Substitutions in an antibody Fv directed at a salmonid CARD domain

The helical site on this CARD domain-containing protein from Salmoninae mixes acidic, basic and hydrophobic side chains. A binder must cover the nonpolar surface while compensating the charged groups that it shields from water. All structures and binding outcomes described here came from computation, and none from experiment.

Target sequence: MAAEGLNKERVNMVKRLTEANIKCLVDILFSKNVINQFEKEAIMEAHGRADKARFLVDITYAKGERASELMITLLKEVDPTLYNDIFLRTDSMDCMDGSTVFNMR

Starting Fv: VH: QVQLVQSGAEVKKPGASVKVSCKASGYTFTNYTMHWVRQAPGQGLEWMGYIQTLAGYTKYNEKFRGKATMTSDTSASTAYMELSSLRSDDTAVYYCARDGDEDEPFLYWGQGTTVTVSS VL: DIVMTQSPSTLSASVGDRVTITCKASQDIIDELAWYQQKPGKAPKLLISDADNLQSGVPSRFSGSGSGTEFTLTISSLQPDDFATYFCQQTAYIPLTFGQGTKLEIK

Binder residues carry the prefix H: (heavy chain) or L: (light chain), and unprefixed residues belong to the target. Numbering is sequential along each chain and follows no antibody scheme.

1. In silico, the affinity of H:p.Asp99Glu/L:p.Ala92Val declined sharply relative to the starting Fv, which remained the working design. H:Asp99 had lain near the like-charged Asp51, while L:Ala92 touched Val11 and hydrogen-bonded through its backbone to Arg10. A longer acid might have increased repulsion, or branched valine might have crowded that bond, but the candidate could not be reliably placed on the target.

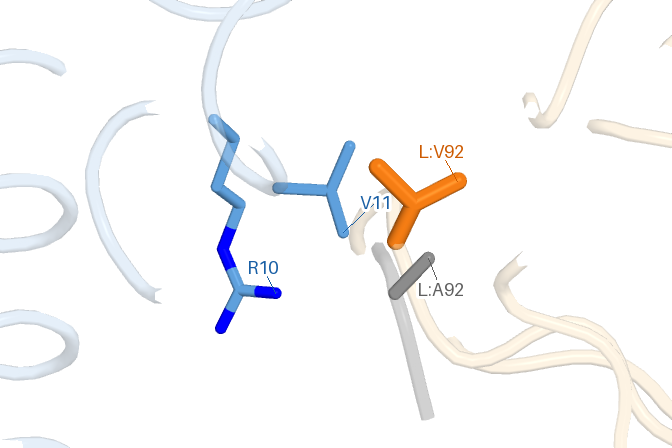
L:p.Ala92Val beside Arg10 and Val11, with the old side chain gray, the new one orange and target residues blue. Dashes in these pictures mark polar contacts in a single prediction; a bond that most other predictions lack is treated as absent in the text.

2. Predicted binding favored H:p.Tyr32Phe/H:p.Ala55Thr over the working design, and both substitutions were kept. In CDR-H1, H:Phe32 still rested against His47, although the tyrosine's hydrogen bond was gone. In CDR-H2, the larger H:Thr55 retained alanine's contact with Phe38 and also reached Ala42. Packing of H:Thr33 on Phe55 and of L:Ile94 on Arg10 lapsed, and neither substitution could be credited alone.

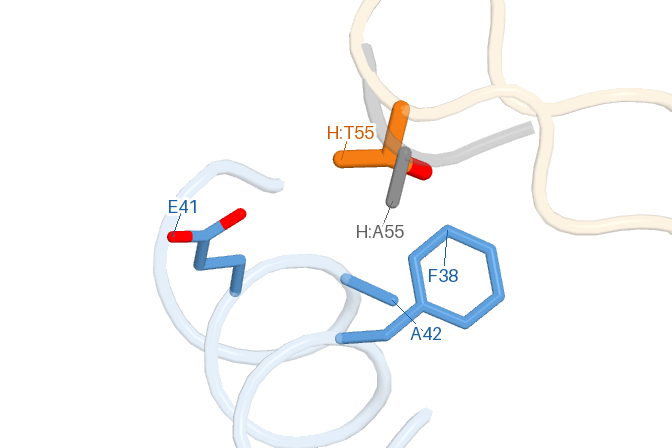
H:p.Ala55Thr with Phe38, Glu41 and Ala42.

3. Introduced into CDR-L1, L:p.Ile30Tyr improved the modelled affinity and was carried forward. Isoleucine had lain against Val11 and Lys15, whereas tyrosine kept the Val11 contact and hydrogen-bonded to the Lys8 backbone. Combining a nonpolar ring with a polar anchor apparently outweighed the packing lost here and at L:Glu32, L:Ala92 and L:Tyr93.

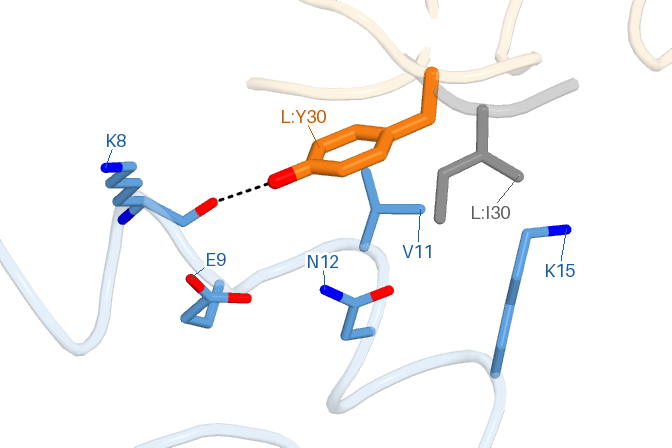
L:p.Ile30Tyr with Lys8, Val11 and Lys15.

4. The computed affinity of H:p.Asn31Phe/H:p.Asp103Tyr/L:p.Thr91Asp fell far below that of the working design. Previously, H:Asn31 had contacted His47, H:Asp103 in CDR-H3 had formed a salt bridge with Arg54, and L:Thr91 had grazed Arg10. Tyrosine cannot supply that bridge, but with no dependable model of the complex, the cause remained uncertain.

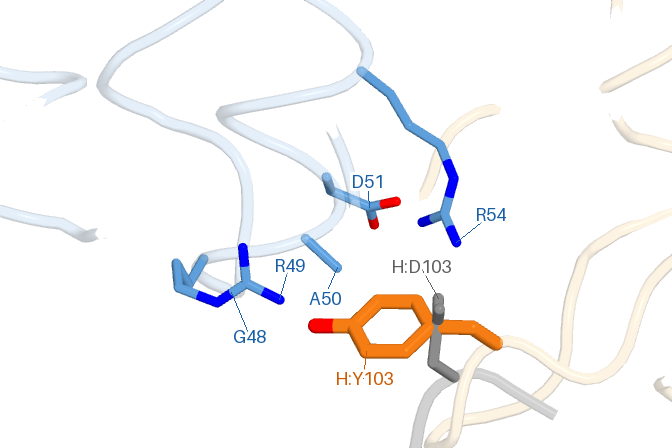
H:p.Asp103Tyr near Asp51 and Arg54.

5. Against H:p.Gln52Phe/H:p.Asp103Ser/L:p.Tyr30Ser, the working design held a large predicted advantage. H:Gln52 had hydrogen-bonded to the Ala42 backbone while lying against Ala42 and Phe55. The candidate's binding mode was unresolved, but phenylalanine lacks glutamine's polar amide, and the serines removed the charge facing Arg54 and the ring covering Val11.

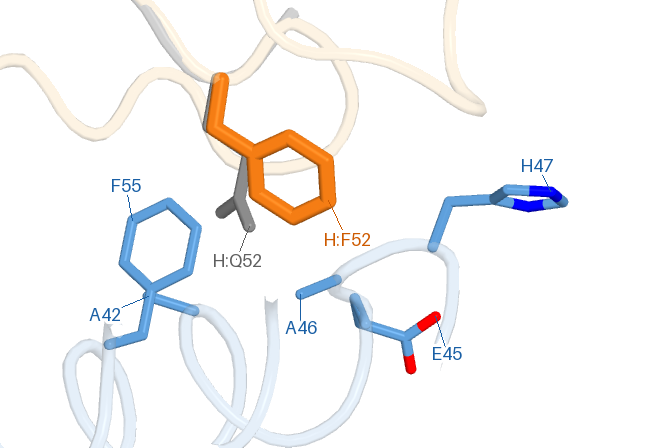
H:p.Gln52Phe, overlaid on the earlier design's pose, with Ala42 and Phe55.

6. Introducing H:p.Gln52Tyr/H:p.Tyr57Ser/H:p.Asp103Gln severely compromised the expected affinity. H:Tyr57 in CDR-H2 had covered a hydrophobic patch formed by Phe38, Ala42, Phe55 and Ile59, which serine is probably too small to span. The amide beside Ala42 and the acid beside Arg54 were also removed, and no trustworthy complex emerged to distinguish these effects.

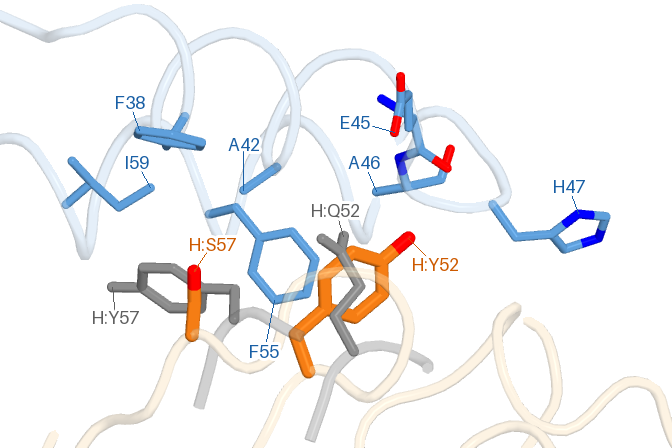
H:p.Gln52Tyr/H:p.Tyr57Ser with Phe38, Ala42, Phe55 and Ile59.

7. In silico, affinity dropped steeply with H:p.Asn31Ser/L:p.Tyr93Val. In CDR-L3, L:Tyr93 had lain across Asn7, Lys8 and Arg10 and hydrogen-bonded to the Lys8 backbone. Valine only brushed Asn7 and Arg10, and the neighboring L:Ala92 lost its bond to Arg10. H:Ser31 likewise scarcely reached His47. Gains elsewhere, including a hydrogen bond from H:Tyr50 to Asp58, apparently could not compensate for the shorter side chains.

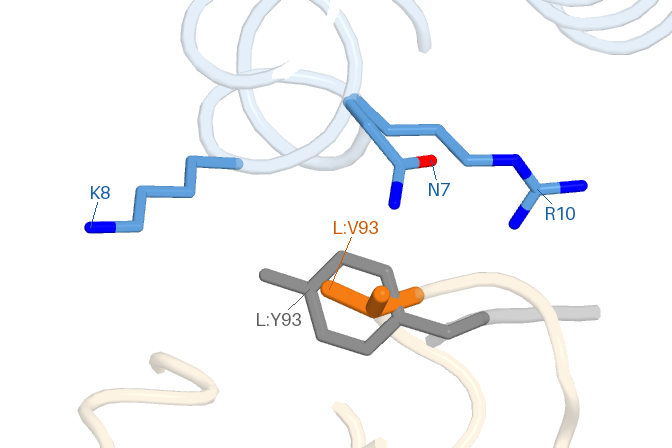
L:p.Tyr93Val with Asn7, Lys8 and Arg10.

8. Comparison with H:p.Thr55Tyr/L:p.Tyr30Val/L:p.Glu32Met strongly favored the working design in computed binding. H:Thr55 had by then settled against Glu45, where tyrosine may have been too bulky. Methionine could not reproduce the salt bridge from L:Glu32 to Lys15, and valine offered no polar side chain to the Lys8 backbone. These explanations were tentative because the candidate's placement was uncertain.

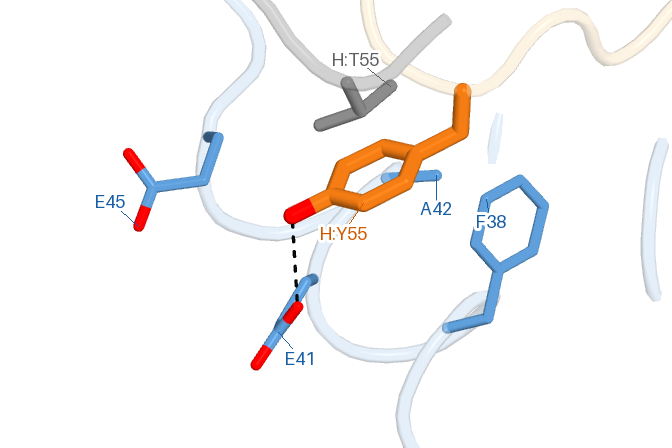
H:p.Thr55Tyr with Phe38, Glu41, Ala42 and Glu45.

9. With H:p.Tyr57Trp/L:p.Tyr30Trp/L:p.Ala92Leu, predicted affinity was greatly weakened. All three substitutions enlarged residues already in contact with the target, at the Phe38 patch, at Lys8 and Val11, and at Arg10, respectively. Crowding was plausible, although no reliable structure was available to show it.

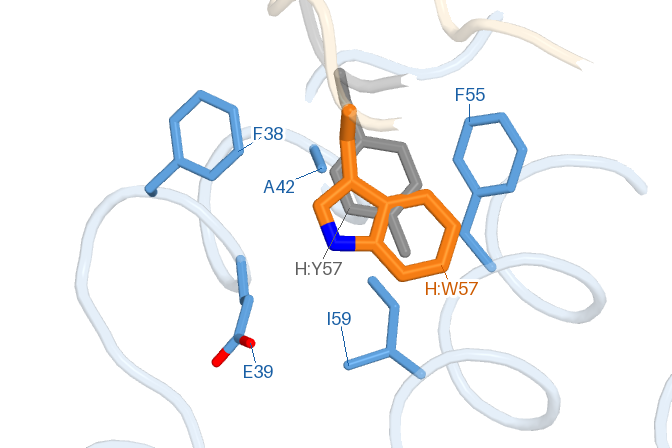
H:p.Tyr57Trp with Phe38, Ala42, Phe55 and Ile59.

10. The modelled affinity of L:p.Ile94Trp declined markedly relative to the working design. Isoleucine had only skimmed Arg10 and Asp58, whereas tryptophan pressed against both and hydrogen-bonded to Asp58. The close approach of H:Asp99 to Asp51 also disappeared. These seemingly favorable changes did not explain the result, though the large indole may have strained CDR-L3.

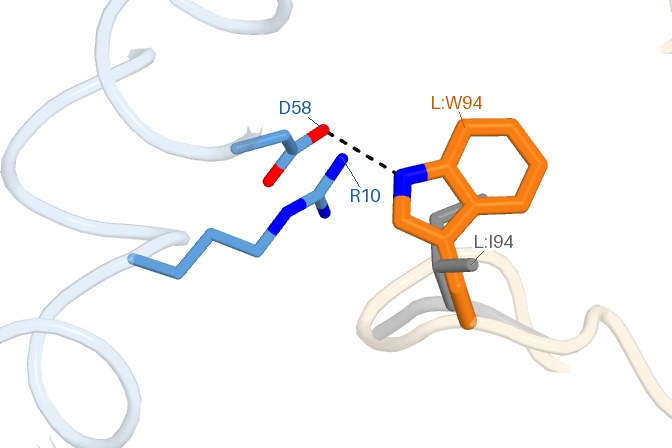
L:p.Ile94Trp with Arg10 and Asp58.

11. The predicted advantage went to H:p.Thr53Pro/H:p.Leu54Lys/L:p.Ile94Ser, which became the working design. H:Lys54 preserved leucine's packing against Glu45 and added a salt bridge, as suits a hydrocarbon chain ending in a positive charge. H:Asp101 also gained a backbone hydrogen bond to His47. Like their predecessors, H:Pro53 made no persistent contact and L:Ser94 hardly met Arg10 and Asp58. The new ion pair was a likely contributor, but it was not tested alone.

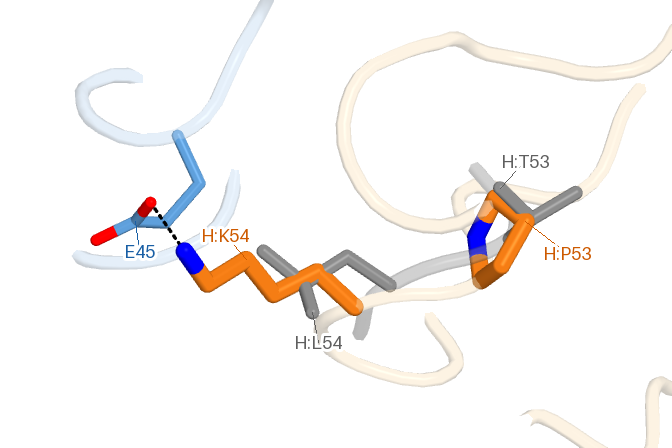
H:p.Thr53Pro/H:p.Leu54Lys with Glu45.

12. Introducing H:p.Asn31Gln/H:p.Tyr50Gly/L:p.Tyr93Trp heavily compromised computed affinity. Glycine removed the H:Tyr50 ring from Phe55. L:Trp93 leaned on Lys8 but lacked tyrosine's bond to that backbone and its packing with Asn7 and Arg10. H:Gln31 remained peripheral near His47, as asparagine had become, so the two tyrosine replacements seemed the likelier causes. H:Lys59 also came close to the like-charged Arg10.

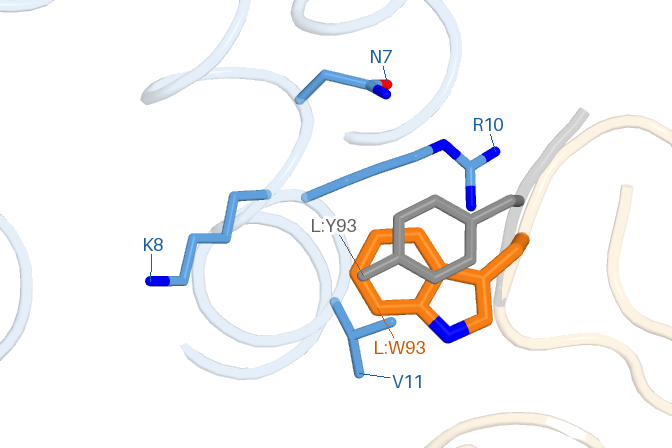
L:p.Tyr93Trp with Asn7, Lys8, Arg10 and Val11.

13. In silico, H:p.Lys54His/H:p.Gly56Leu bound far more weakly than the working design. Histidine, shorter than lysine and mostly neutral, stayed against Glu45 but lost the salt bridge. H:Leu56 touched Phe38 as lightly as glycine had, and may have restricted a loop conformation that glycine allowed.

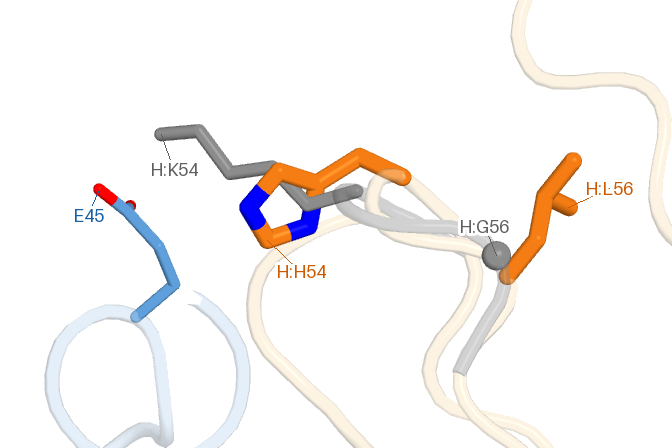
H:p.Lys54His/H:p.Gly56Leu with Glu45.

14. Set against H:p.Tyr57Phe/L:p.Tyr30Lys, the working design led by a wide margin in predicted binding. H:Phe57 retained contact with Phe38, Ala42 and Ile59 but no longer lay against Phe55. L:Lys30 kept Val11, lost the bond to the Lys8 backbone and brought positive charge to an already basic region. Either tyrosine's hydroxyl may therefore have mattered.

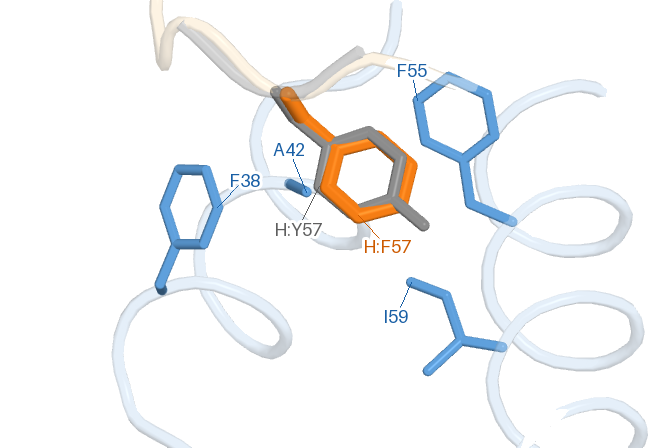
H:p.Tyr57Phe with Phe38, Ala42, Phe55 and Ile59.

15. Placed in CDR-H2, H:p.Gly56Val/H:p.Tyr57Ser gave a much lower expected affinity. No credible bound arrangement was obtained. Serine presumably uncovered the hydrophobic patch beneath H:Tyr57, while valine may have stiffened the loop at a glycine that had only marginal contact with Phe38.

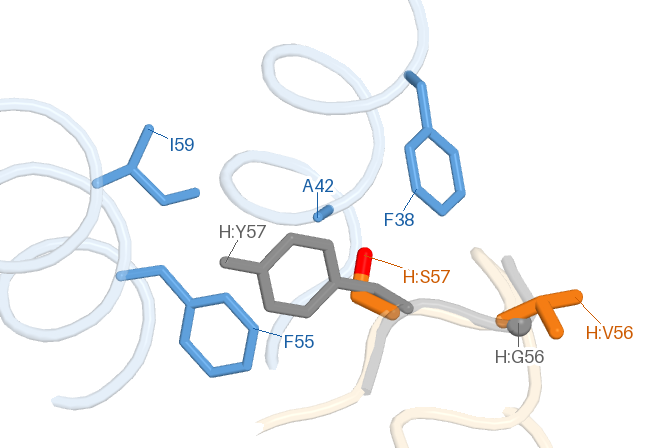
H:p.Gly56Val/H:p.Tyr57Ser, overlaid on the earlier design's pose, with Phe38, Ala42, Phe55 and Ile59.

16. The computed affinity of L:p.Tyr93Thr fell sharply relative to the working design. Threonine made only glancing contact with Asn7 and Arg10 and no hydrogen bond to the Lys8 backbone. This single substitution isolated the position's importance and suggested that a hydroxyl on a short side chain could not replace tyrosine's reach and flat surface.

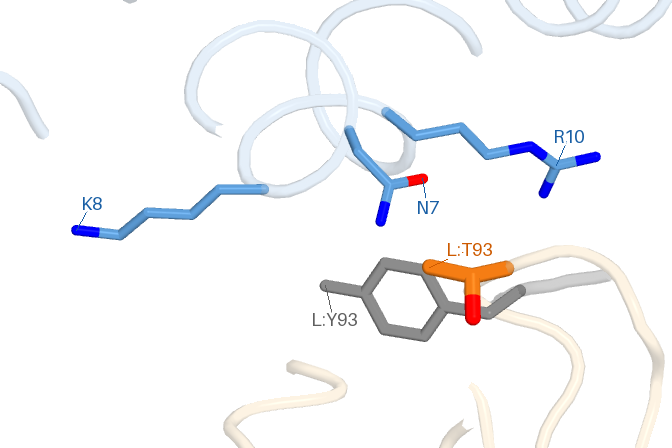
L:p.Tyr93Thr with Asn7, Lys8 and Arg10.

17. L:p.Glu32Phe/L:p.Tyr93Phe was at a large disadvantage to the working design in predicted binding. L:Glu32 had contacted Val11 and paired with Lys15, and L:Tyr93 had bonded to the Lys8 backbone. The phenylalanines offered nonpolar surface without the charge or hydroxyl, which may explain the decline, although the complex could not be modelled with confidence.

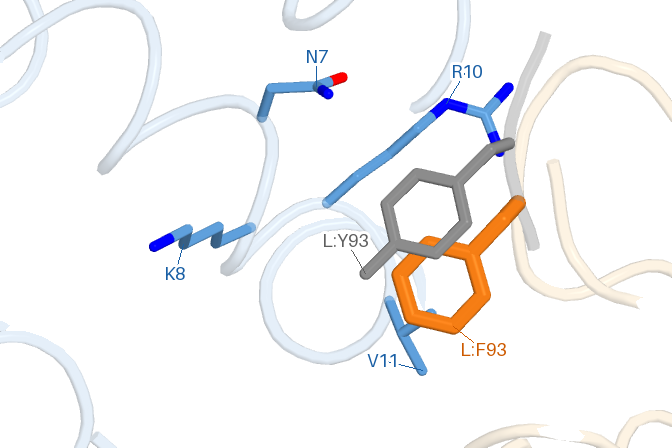
L:p.Tyr93Phe with Asn7, Lys8, Arg10 and Val11.

The best design overall was candidate 11, which carried H:p.Tyr32Phe/H:p.Thr53Pro/H:p.Leu54Lys/H:p.Ala55Thr/L:p.Ile30Tyr/L:p.Ile94Ser. Its interface was confidently modelled, and its predicted binding was far better than that of the starting Fv.

Final Fv: VH: QVQLVQSGAEVKKPGASVKVSCKASGYTFTNFTMHWVRQAPGQGLEWMGYIQPKTGYTKYNEKFRGKATMTSDTSASTAYMELSSLRSDDTAVYYCARDGDEDEPFLYWGQGTTVTVSS VL: DIVMTQSPSTLSASVGDRVTITCKASQDIYDELAWYQQKPGKAPKLLISDADNLQSGVPSRFSGSGSGTEFTLTISSLQPDDFATYFCQQTAYSPLTFGQGTKLEIK

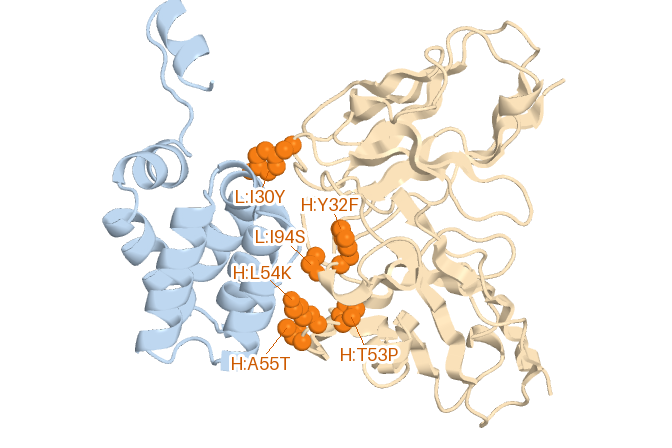
The final complex, with the target pale blue, the binder pale orange and side chains that differ from the start as orange spheres.

On the light chain, the predictions favored tyrosines at L:30 and L:93, each combining packing with a hydrogen bond to the Lys8 backbone. These preferences had the most direct support, from single substitutions. The preferred design also kept acids at L:31 and L:32 opposite Lys15, and a small L:Ala92 whose backbone bonded to Arg10.

On the heavy chain, the predictions favored H:Tyr57 across the hydrophobic patch, H:Tyr50 on Phe55, the H:Gln52 amide beside Ala42 and an aromatic ring at H:32 against His47. Complementary charges accompanied these contacts, with H:Lys54 facing Glu45 and H:Asp103 facing Arg54. Evidence for these positions came only from combined substitutions.

The models argued against shortening the interface tyrosines, neutralizing salt-bridge partners or placing tryptophan at L:94, where extra contacts accompanied much weaker predicted binding. Less directly, they also disfavored added bulk at H:Gly56 and L:Ala92.